# Reshaping a nanobody against a Sinorhizobium hemerythrin-like protein

Let's begin with the surface our nanobody covers. It is a mostly helical patch on a hemerythrin-like domain-containing protein from Sinorhizobium, where acidic side chains lie beside leucines, a valine and a proline.

Here is the target: MTRQQRAVVWAKPAKEVARRLHPHFVREEEFALPPLSLLGALATGKLAPGMTDVLALTDRLEAELSGMLGEHKEIVAALGDLVAAVKAENMPKYTVFAQKLVLHARTEEEVLYPAAILVGHYVKRVLGR

And here is the starting nanobody: QVQLQESGGGLVQAGGSLTLSCAVSGLIFSIYVMGWFRQAPGKEREFVAAIGTLFGRTYYTDSVKGRFTISRDNAKNTVFLQMNSLKPEDTAVYYCAARLPGPSDRIRYPDSYKYWGQGTQVTVSS

A model of the two together, with the target as the first chain:
């Protein structure tokens, strides 16, 4: 495989990963992850009426959860394509990058999104109607 | 009740520096995007800078890039605007503002911000 053929092989998967990551990170910043900033206060029993503002974000996360998980599946698939393509180039930097992103997505699915949703449910229960 | 209170304004010579502060109460500060706007006499209120929540992403209007730095301290419920290399054109009342996270393409628009301070005057003389 020539250098030019190897560059063609991985350039498309790399572009696909980037194309999918940016809008996903925008959505995480907009609603999915900011509710986690309340965990410290809630864990120590500190409540404030203004915490109900978080519900605009956690309600949206609940409504869009299946879409967020679908985006993760697509990103993970694109990362798999990238890793396969760059193995012929011996580029361990990109393999490590891909492994960290897969772990991050899994942590969001198993821990962070459920925790953010739990924040919303708890706030509704203790401060809502 | 929500209060945003700006401080640190004043009179400064061109080329000088000022640090504005905005103390916030009545909000869960850590989930709000914070912004600075300014209004010169006879002009519309214009966007200066904003800073996001968890990742602290910053946004600046072009005329202040490289001279102004927005930052926040969630432990103190305070947002800051470090203003360096000040010019007479920077003379204005500076306002602190807060909004919930949302589409970032509206971060520069005053009507996307729910809470506002009373403003602090910055005057830059030659």
């Amino acid at each position: 495989m020539t250098r030019q053929q190897r560059a063609v092989v991985w350039a498309k998967p790399a572009k696909e990963v980037a194309r999918r990551l940016h809008p996903h990170f925008v959505r995480e910043e907009e609603f999915a992850l900011p509710p986690l900033s309340l965990l410290g206060a809630l864990a120590t029993g500190k409540l404030a009426p203004g915490m109900t503002d978080v519900l605009a974000l956690t309600d949206r996360l609940e409504a869009e959860l299946s879409g967020m998980l679908g985006e993760h599946k697509e990103i993970v698939a694109a990362l798999g394509d990238l890793v396969a393509a760059v193995k012929a180039e011996n580029m361990p930097k990109y393999t490590v990058f891909a492994q960290k992103l897969v772990l991050h997505a899994r942590t969001e699915e198993e821990v962070l999104y459920p925790a953010a949703i739990l924040v919303g449910h708890y706030v509704k229960r203790v401060l809502g109607r | 009740q929500v209060q945003l209170q700006e401080s640190g304004g004043g009179l400064v010579q061109a080329g000088g520096s000022l640090t504005l502060s905005c103390a916030v109460s009545g909000l869960i500060f850590s989930i709000y995007v914070m912004g600075w706007f300014r209004q010169a006499p006879g002009k519309e209120r214009e966007f200066v800078a904003a800073i996001g929540t968890l990742f602290g992403r910053t946004y600046y209007t072009d005329s202040v890039k490289g001279r102004f730095t927005i930052s926040r301290d969630n432990a103190k419920n305070t947002v800051f605007l470090q203003m360096n290399s000040l010019k007479p054109e920077d003379t204005a009342v500076y306002y602190c503002a807060a909004r919930l996270p949302g589409p970032s393409d509206r971060i520069r628009y005053p009507d996307s911000y729910k809470y506002w301070g009373q403003g602090t005057q910055v005057t830059v003389s030659s």

All structures and binding effects here are computed, so experiments might tell a different story. Residues are numbered sequentially along each chain, not by an antibody scheme.

At the start, the binder's CDR1 loop hydrogen-bonds to target Ser37 and Asp53, CDR2 rests on target Leu33, and CDR3 meets target Glu30, Pro34 and Leu57. Each step makes two changes to the parent, the best design so far, so each outcome belongs to a pair.

## I28L and Y32Q

The predicted status of I28L with Y32Q is lower affinity than the parent. In the parent's CDR1, Ile28 lies against target Leu38, Gly50 and Met51, and Tyr32 hydrogen-bonds to target Asp53. The variant cannot be placed reliably, so we can only suspect that these contacts suffer. We keep the parent.

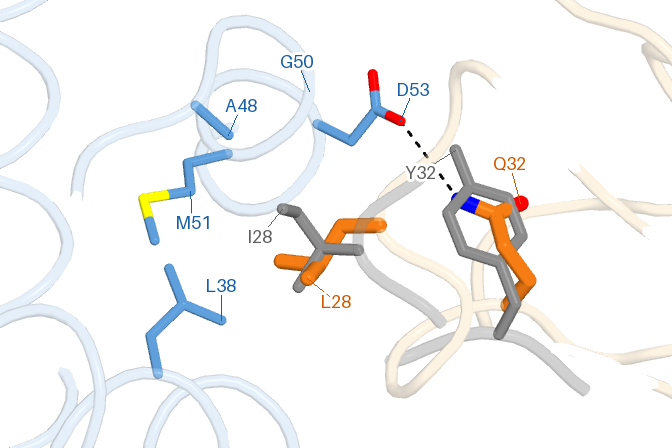
I28L and Y32Q near target Leu38, Met51 and Asp53, with old side chains gray, new ones orange and target residues blue. Each close-up shows one of several predicted models, with close polar atoms joined by dashes; the text counts only contacts that most of the models share.

## S30Y and T53V

Looking at S30Y with T53V, the computed binding verdict is unfavorable. The parent's Ser30 hydrogen-bonds to target Ser37, while its Thr53, in CDR2, grazes target Glu29 and Pro34. No trustworthy arrangement emerges, though tyrosine may be too long to reproduce serine's bond. Neither change stays.

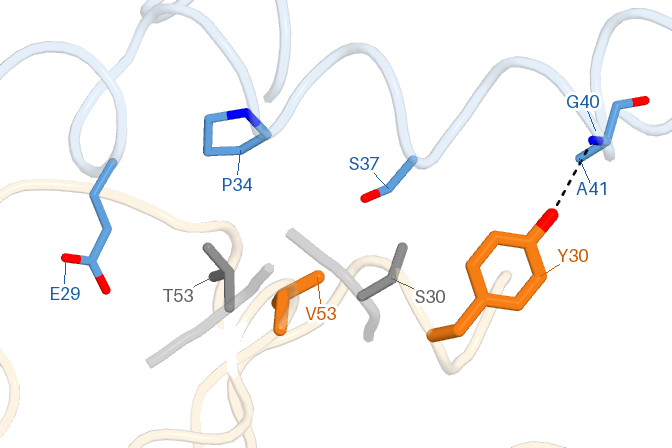
S30Y and T53V, with target Glu29, Pro34 and Ser37.

## Y32W and L100M

In the presence of Y32W and L100M, modelled binding appears diminished. Tryptophan lacks the hydroxyl that binder Tyr32 can offer target Asp53, and methionine replaces a CDR3 leucine that brushes target Asp53 and Ala56. The new contacts are uncertain, and the parent stands.

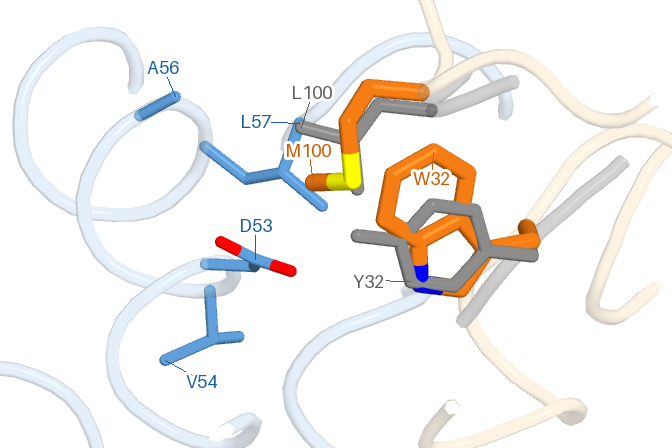
Y32W and L100M, with target Asp53, Ala56 and Leu57.

## P101S and S104G

Seemingly, the variant with P101S and S104G has much higher predicted affinity than the parent. In CDR3, Pro101 rests on target Glu30, Pro34 and Leu57. Serine keeps the leucine contact and hydrogen-bonds to the backbone of that glutamate. Binder position 104, previously without a stable contact, now bonds to the same glutamate through its own backbone, and binder Ile31 gains packing on target Pro34.

Removing a rigid proline and adding a flexible glycine plausibly lets the loop settle into these bonds. We carry both forward.

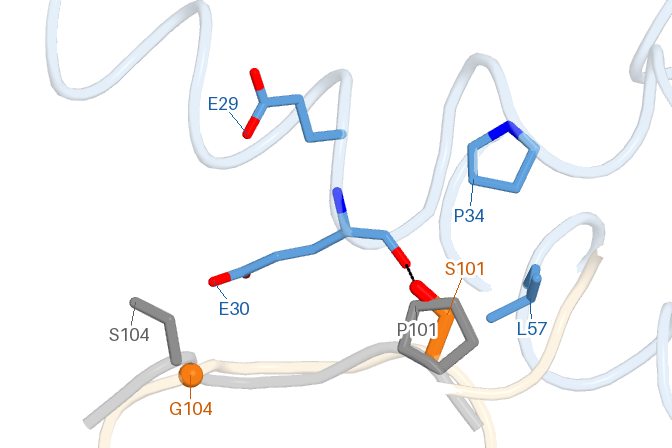
P101S and S104G, with target Glu30, Pro34 and Leu57.

## S30R and I31T

S30R with I31T makes predicted binding much weaker. The parent's Ser30 bonds to target Ser37, and its Ile31 nestles among target Pro34, Asp53, Val54 and Leu57. We have no dependable structure for the variant, but a smaller, polar threonine probably suits that largely greasy spot poorly. We drop both.

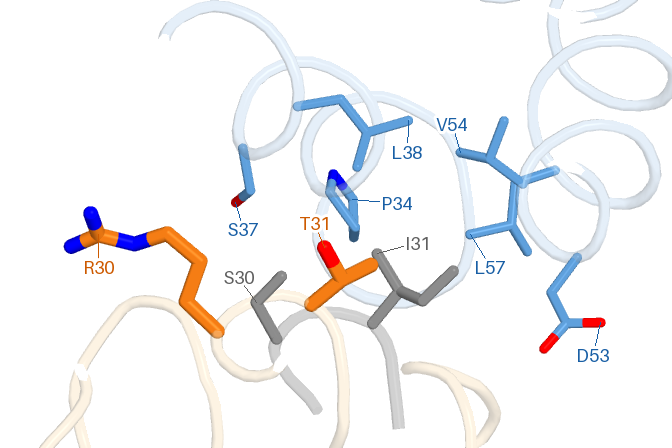
S30R and I31T, with target Pro34, Ser37, Val54 and Leu57.

## G102K and G104Y

The status of G102K with G104Y is reduced affinity in the prediction. Binder Lys102 skims target Glu30, as glycine does, and also target Arg60. Binder Tyr104 keeps its backbone bond and leans on target Glu29 and Glu30, while the CDR2 backbone gains bonds to that Glu29. These added contacts don't explain the decline, though lysine near arginine may bring repulsion. The parent stays.

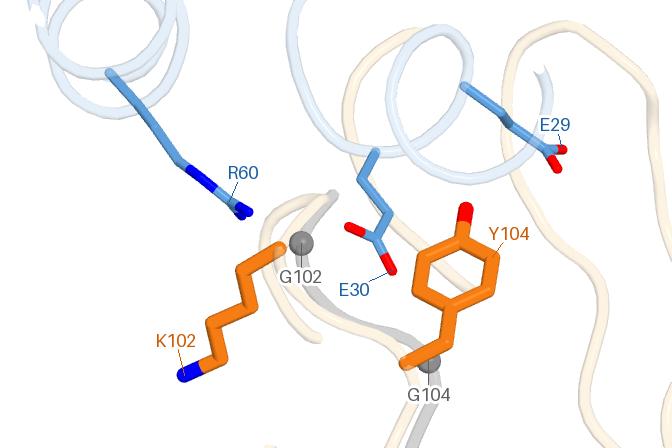
G102K and G104Y, with target Glu29, Glu30 and Arg60.

## Y32S and G102M

For Y32S with G102M, the predicted verdict is strongly unfavorable. Serine is probably too short to replace binder Tyr32, which both bonds to and lies against target Asp53. Methionine adds bulk where binder Gly102 just reaches target Glu30. The variant's placement is unresolved, and we discard it.

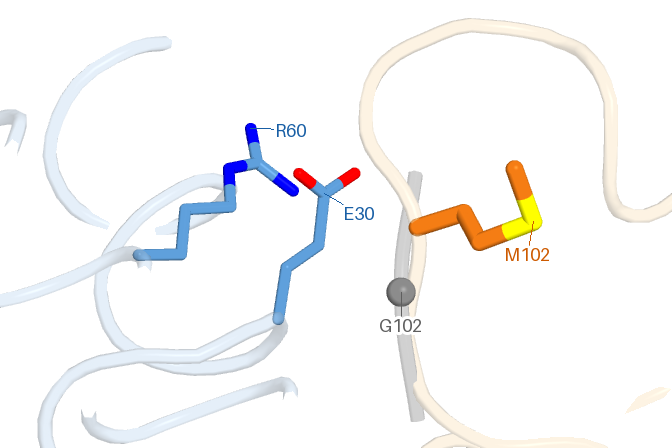
G102M, with target Glu30 and Arg60.

## I28L and S101A

With I28L and S101A present, computed binding appears greatly diminished. At binder position 28, leucine keeps target Met51 and trades target Gly50 for Leu38. Binder Ala101 loses the hydrogen bond to the backbone of target Glu30 and only brushes target Leu57. The missing hydroxyl is a likely cause, although the leucine may contribute. Neither is kept.

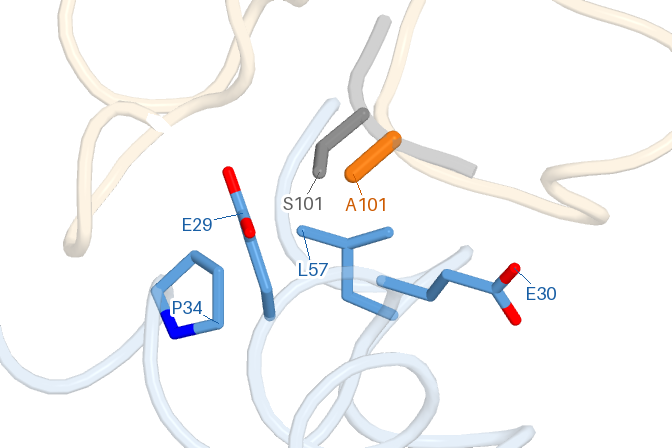
S101A, with target Glu29, Glu30 and Leu57.

## T53S and Y115H

The variant carrying T53S and Y115H seems to have higher predicted affinity than the parent. Binder position 53 grazes target Glu29 and Pro34 before and after, and position 115, in CDR3, has no lasting contact either way.

Elsewhere, binder Leu54 moves from target Leu33 to Ser37, binder Arg57 meets target Val26, and binder Pro103 settles on target Arg60. The benefit may therefore be indirect. This becomes our parent.

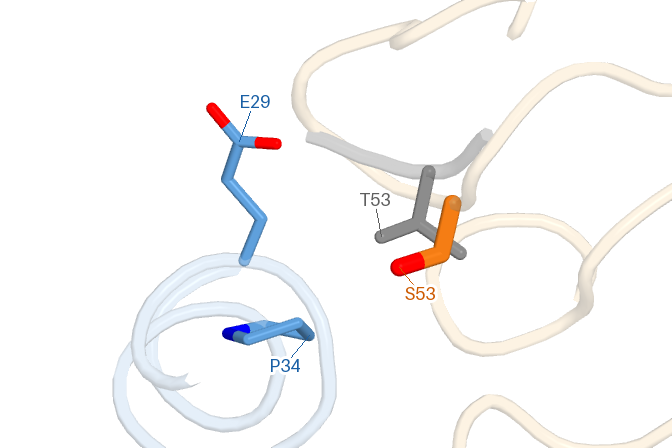
T53S, with target Glu29 and Pro34.

## S30E and G104S

S30E with G104S makes modelled binding weaker. The new glutamate touches target Ser37 but loses serine's hydrogen bond. Binder Ser104 adds a bond to target Glu30, and neighboring CDR3 residues gain bonds too, yet binder Phe55 leaves target Leu33 and binder Pro103 loses its packing on target Arg60. The losses apparently outweigh the gains, so we keep the parent.

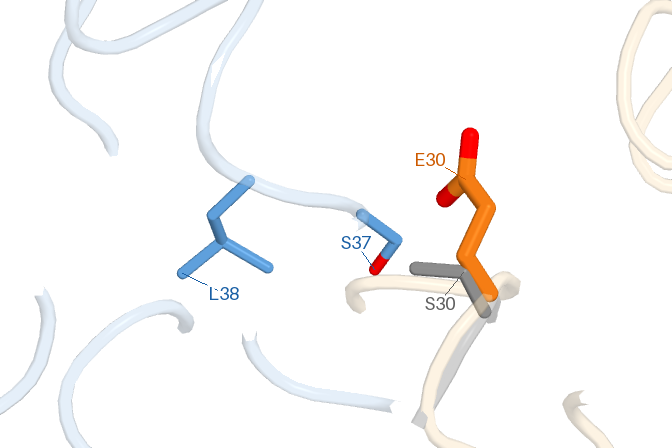
S30E, with target Ser37 and Leu38.

## I31G and G102N

The predicted status of I31G with G102N is sharply reduced affinity. Binder position 31 gives up its packing on target Pro34, Asp53, Val54 and Leu57, while binder Asn102 makes only glancing contacts, much as glycine does. The nanobody shifts, and its Ser30 loses the bond to target Ser37. This suggests that the isoleucine holds CDR1 in place. We take neither change.

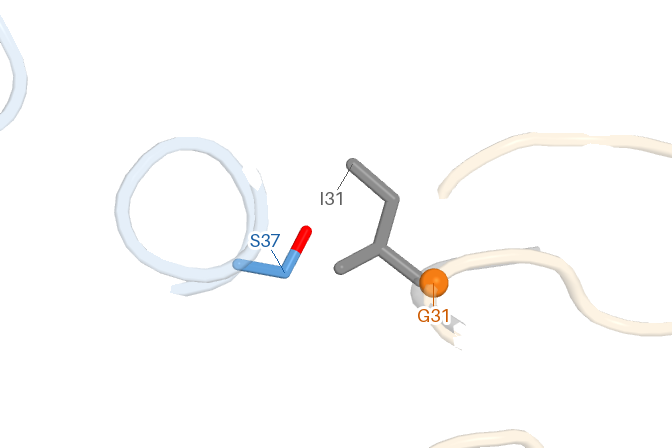
I31G beside target Ser37, with the old binder laid onto the new pose.

## I31N and S101G

Looking at I31N with S101G, the computed verdict is heavily unfavorable. Asparagine puts a polar group where binder Ile31 meets hydrophobic side chains, and glycine removes the serine that bonds to the backbone of target Glu30. Both losses could matter, but there is no reliable complex to inspect. The parent remains.

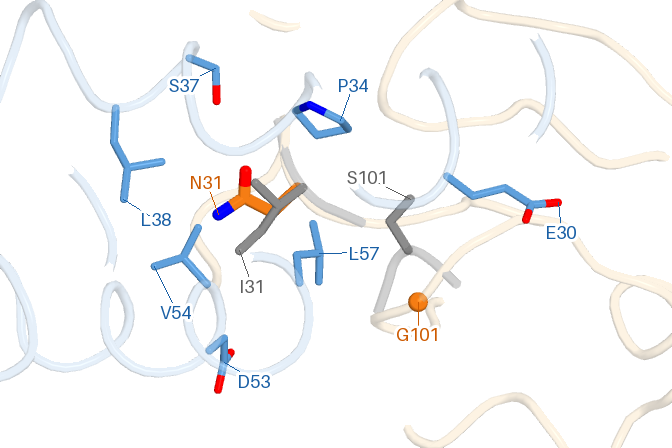
I31N and S101G near target Glu30, Pro34 and Leu57, with the variant laid onto the parent's pose.

## L100F and G102Y

In the presence of L100F and G102Y, predicted binding appears much diminished. The parent's Leu100 fits against target Asp53 and Leu57, and its Gly102 skims target Glu30 and Arg60. Two aromatic rings may crowd this stretch of CDR3, although the variant's position is uncertain. We set it aside.

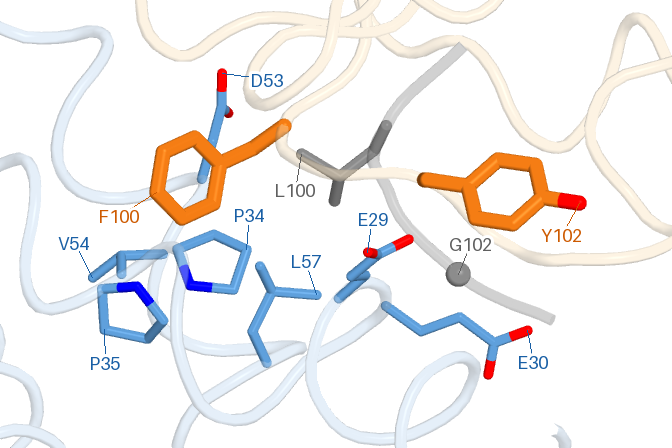
L100F and G102Y, with target Glu30, Asp53 and Leu57.

## F55L and P103S

Seemingly, the variant with F55L and P103S has lower computed affinity than the parent. Binder Phe55 spans target Glu29, Leu33 and Pro34, whereas leucine reaches only the glutamate. Binder Ser103 loses proline's contact with target Arg60. Nearby CDR2 contacts rearrange, but presumably cannot replace the lost packing. Both changes are dropped.

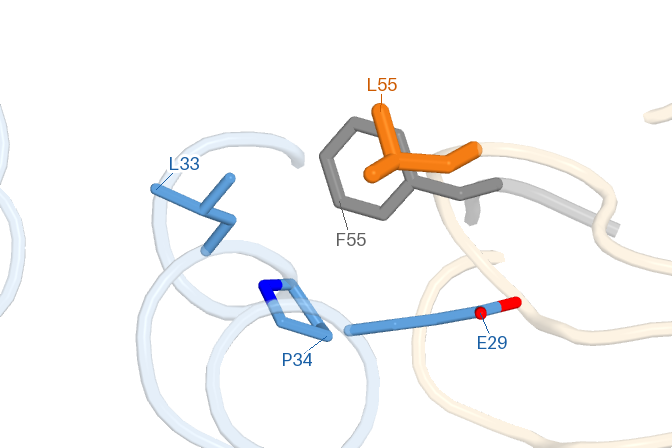
F55L, with target Glu29, Leu33 and Pro34.

## Y32L and P103Q

Y32L with P103Q is predicted to make binding weaker. Binder Leu32 loses tyrosine's hold on target Asp53, and binder Gln103 brushes target Ala56 instead of resting on Arg60. The backbone of binder Gly102 gains bonds to target Glu30 and Arg60, while binder Gly104 loses its bond. That exchange seems insufficient, and we keep the parent.

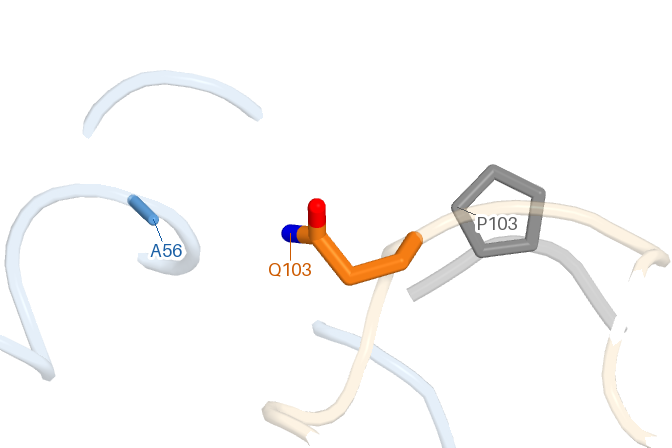
P103Q beside target Ala56, with the old binder laid onto the new pose.

## I31T and L54P

The status of I31T with L54P is a large fall in modelled affinity. Threonine again replaces the binder's well-packed Ile31. Proline replaces a leucine lying on target Pro34 and Ser37, and may also distort CDR2. Without a credible docking arrangement, we cannot say which contacts survive. Neither change continues.

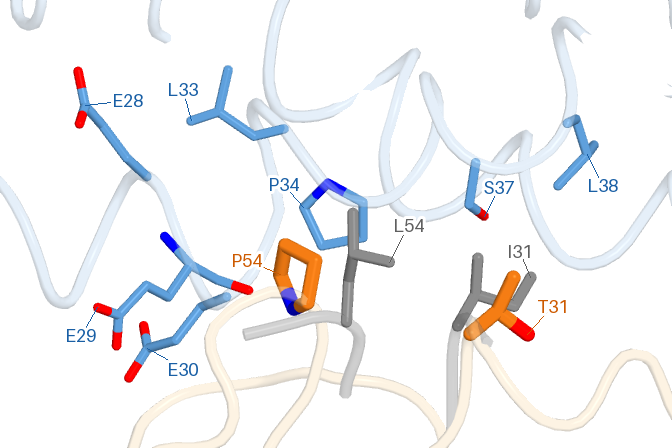
I31T and L54P near target Leu33, Pro34 and Ser37, with the variant laid onto the parent's pose.

## L54Y and G102N

For L54Y with G102N, the predicted binding verdict is unfavorable. Binder Tyr54 keeps target Pro34 but trades Ser37 for Leu33, and binder Asn102 still only grazes target Glu30. Binder Arg57 exchanges its salt bridge with target Glu29 for a backbone hydrogen bond, and binder Ile31 loses target Leu57. These knock-on effects may explain the decline. The parent stands.

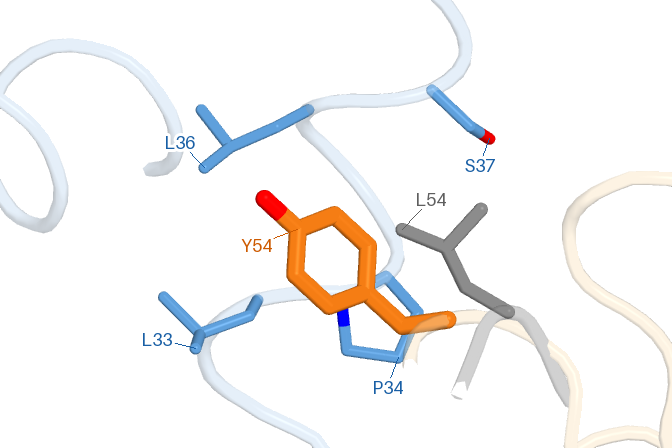
L54Y, with target Leu33, Pro34 and Ser37.

## G52R and S53T

With G52R and S53T present, computed binding appears enhanced. In CDR2, Gly52 has no stable contact, whereas arginine lies against target Glu30 and forms a salt bridge with it. Binder position 53 returns to threonine and loses its light contacts, while binder Ser101 gains a bond to the backbone of target Glu29. Charge pairing is the likeliest explanation, though arginine is not tested alone. We keep both.

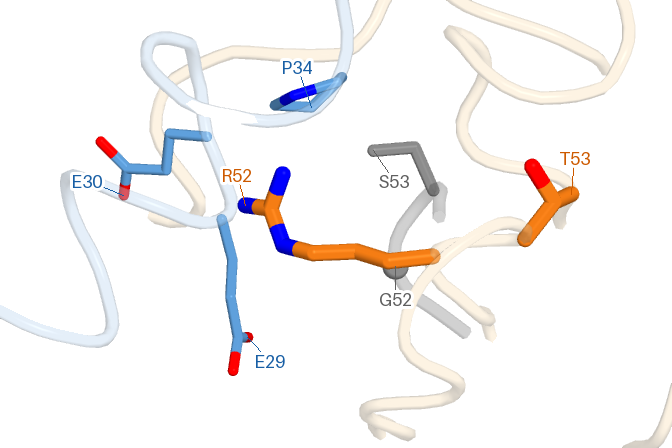
G52R and S53T, with target Glu29, Glu30 and Pro34.

## G52R, P101S, S104G and Y115H together

The best design carries these four net changes and is predicted to bind far better than the start.

Here is its sequence: QVQLQESGGGLVQAGGSLTLSCAVSGLIFSIYVMGWFRQAPGKEREFVAAIRTLFGRTYYTDSVKGRFTISRDNAKNTVFLQMNSLKPEDTAVYYCAARLSGPGDRIRYPDSYKHWGQGTQVTVSS

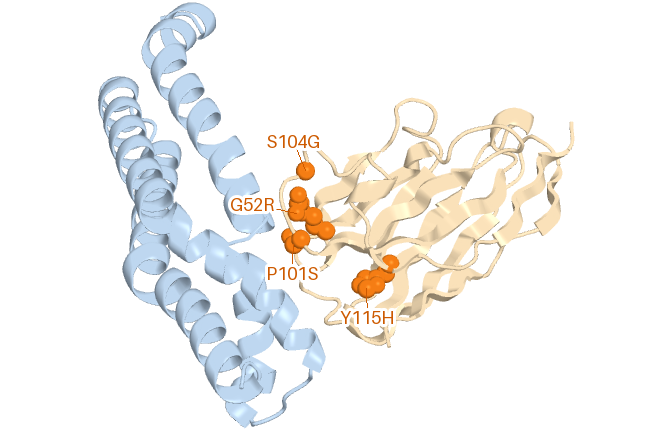
The whole final complex, with the target pale blue, the binder pale orange and side chains that differ from the start as orange spheres.

So what does this target want? In CDR1, the predictions favor hydrophobic Ile31 against target Pro34 and Val54, flanked by small, polar Ser30 for target Ser37 and the long hydrogen-bond donor Tyr32 for target Asp53. Binder Ile28, Leu54, Phe55, Leu100 and Pro103 supply the surrounding nonpolar packing.

Around target Glu29 and Glu30, they favor positive charge and small hydrogen-bonding residues. Binder Arg52 and Arg57 pair with the acids, Ser101 bonds to the target's backbone, and Gly104 offers a bond from its own.

With the caution that every change comes paired, the predictions argue against shrinking binder Ile31 or making it polar, replacing Ser30, Tyr32 or Ser101, and adding side chains at Gly102 or Gly104. They favor new contacts that leave this core in place.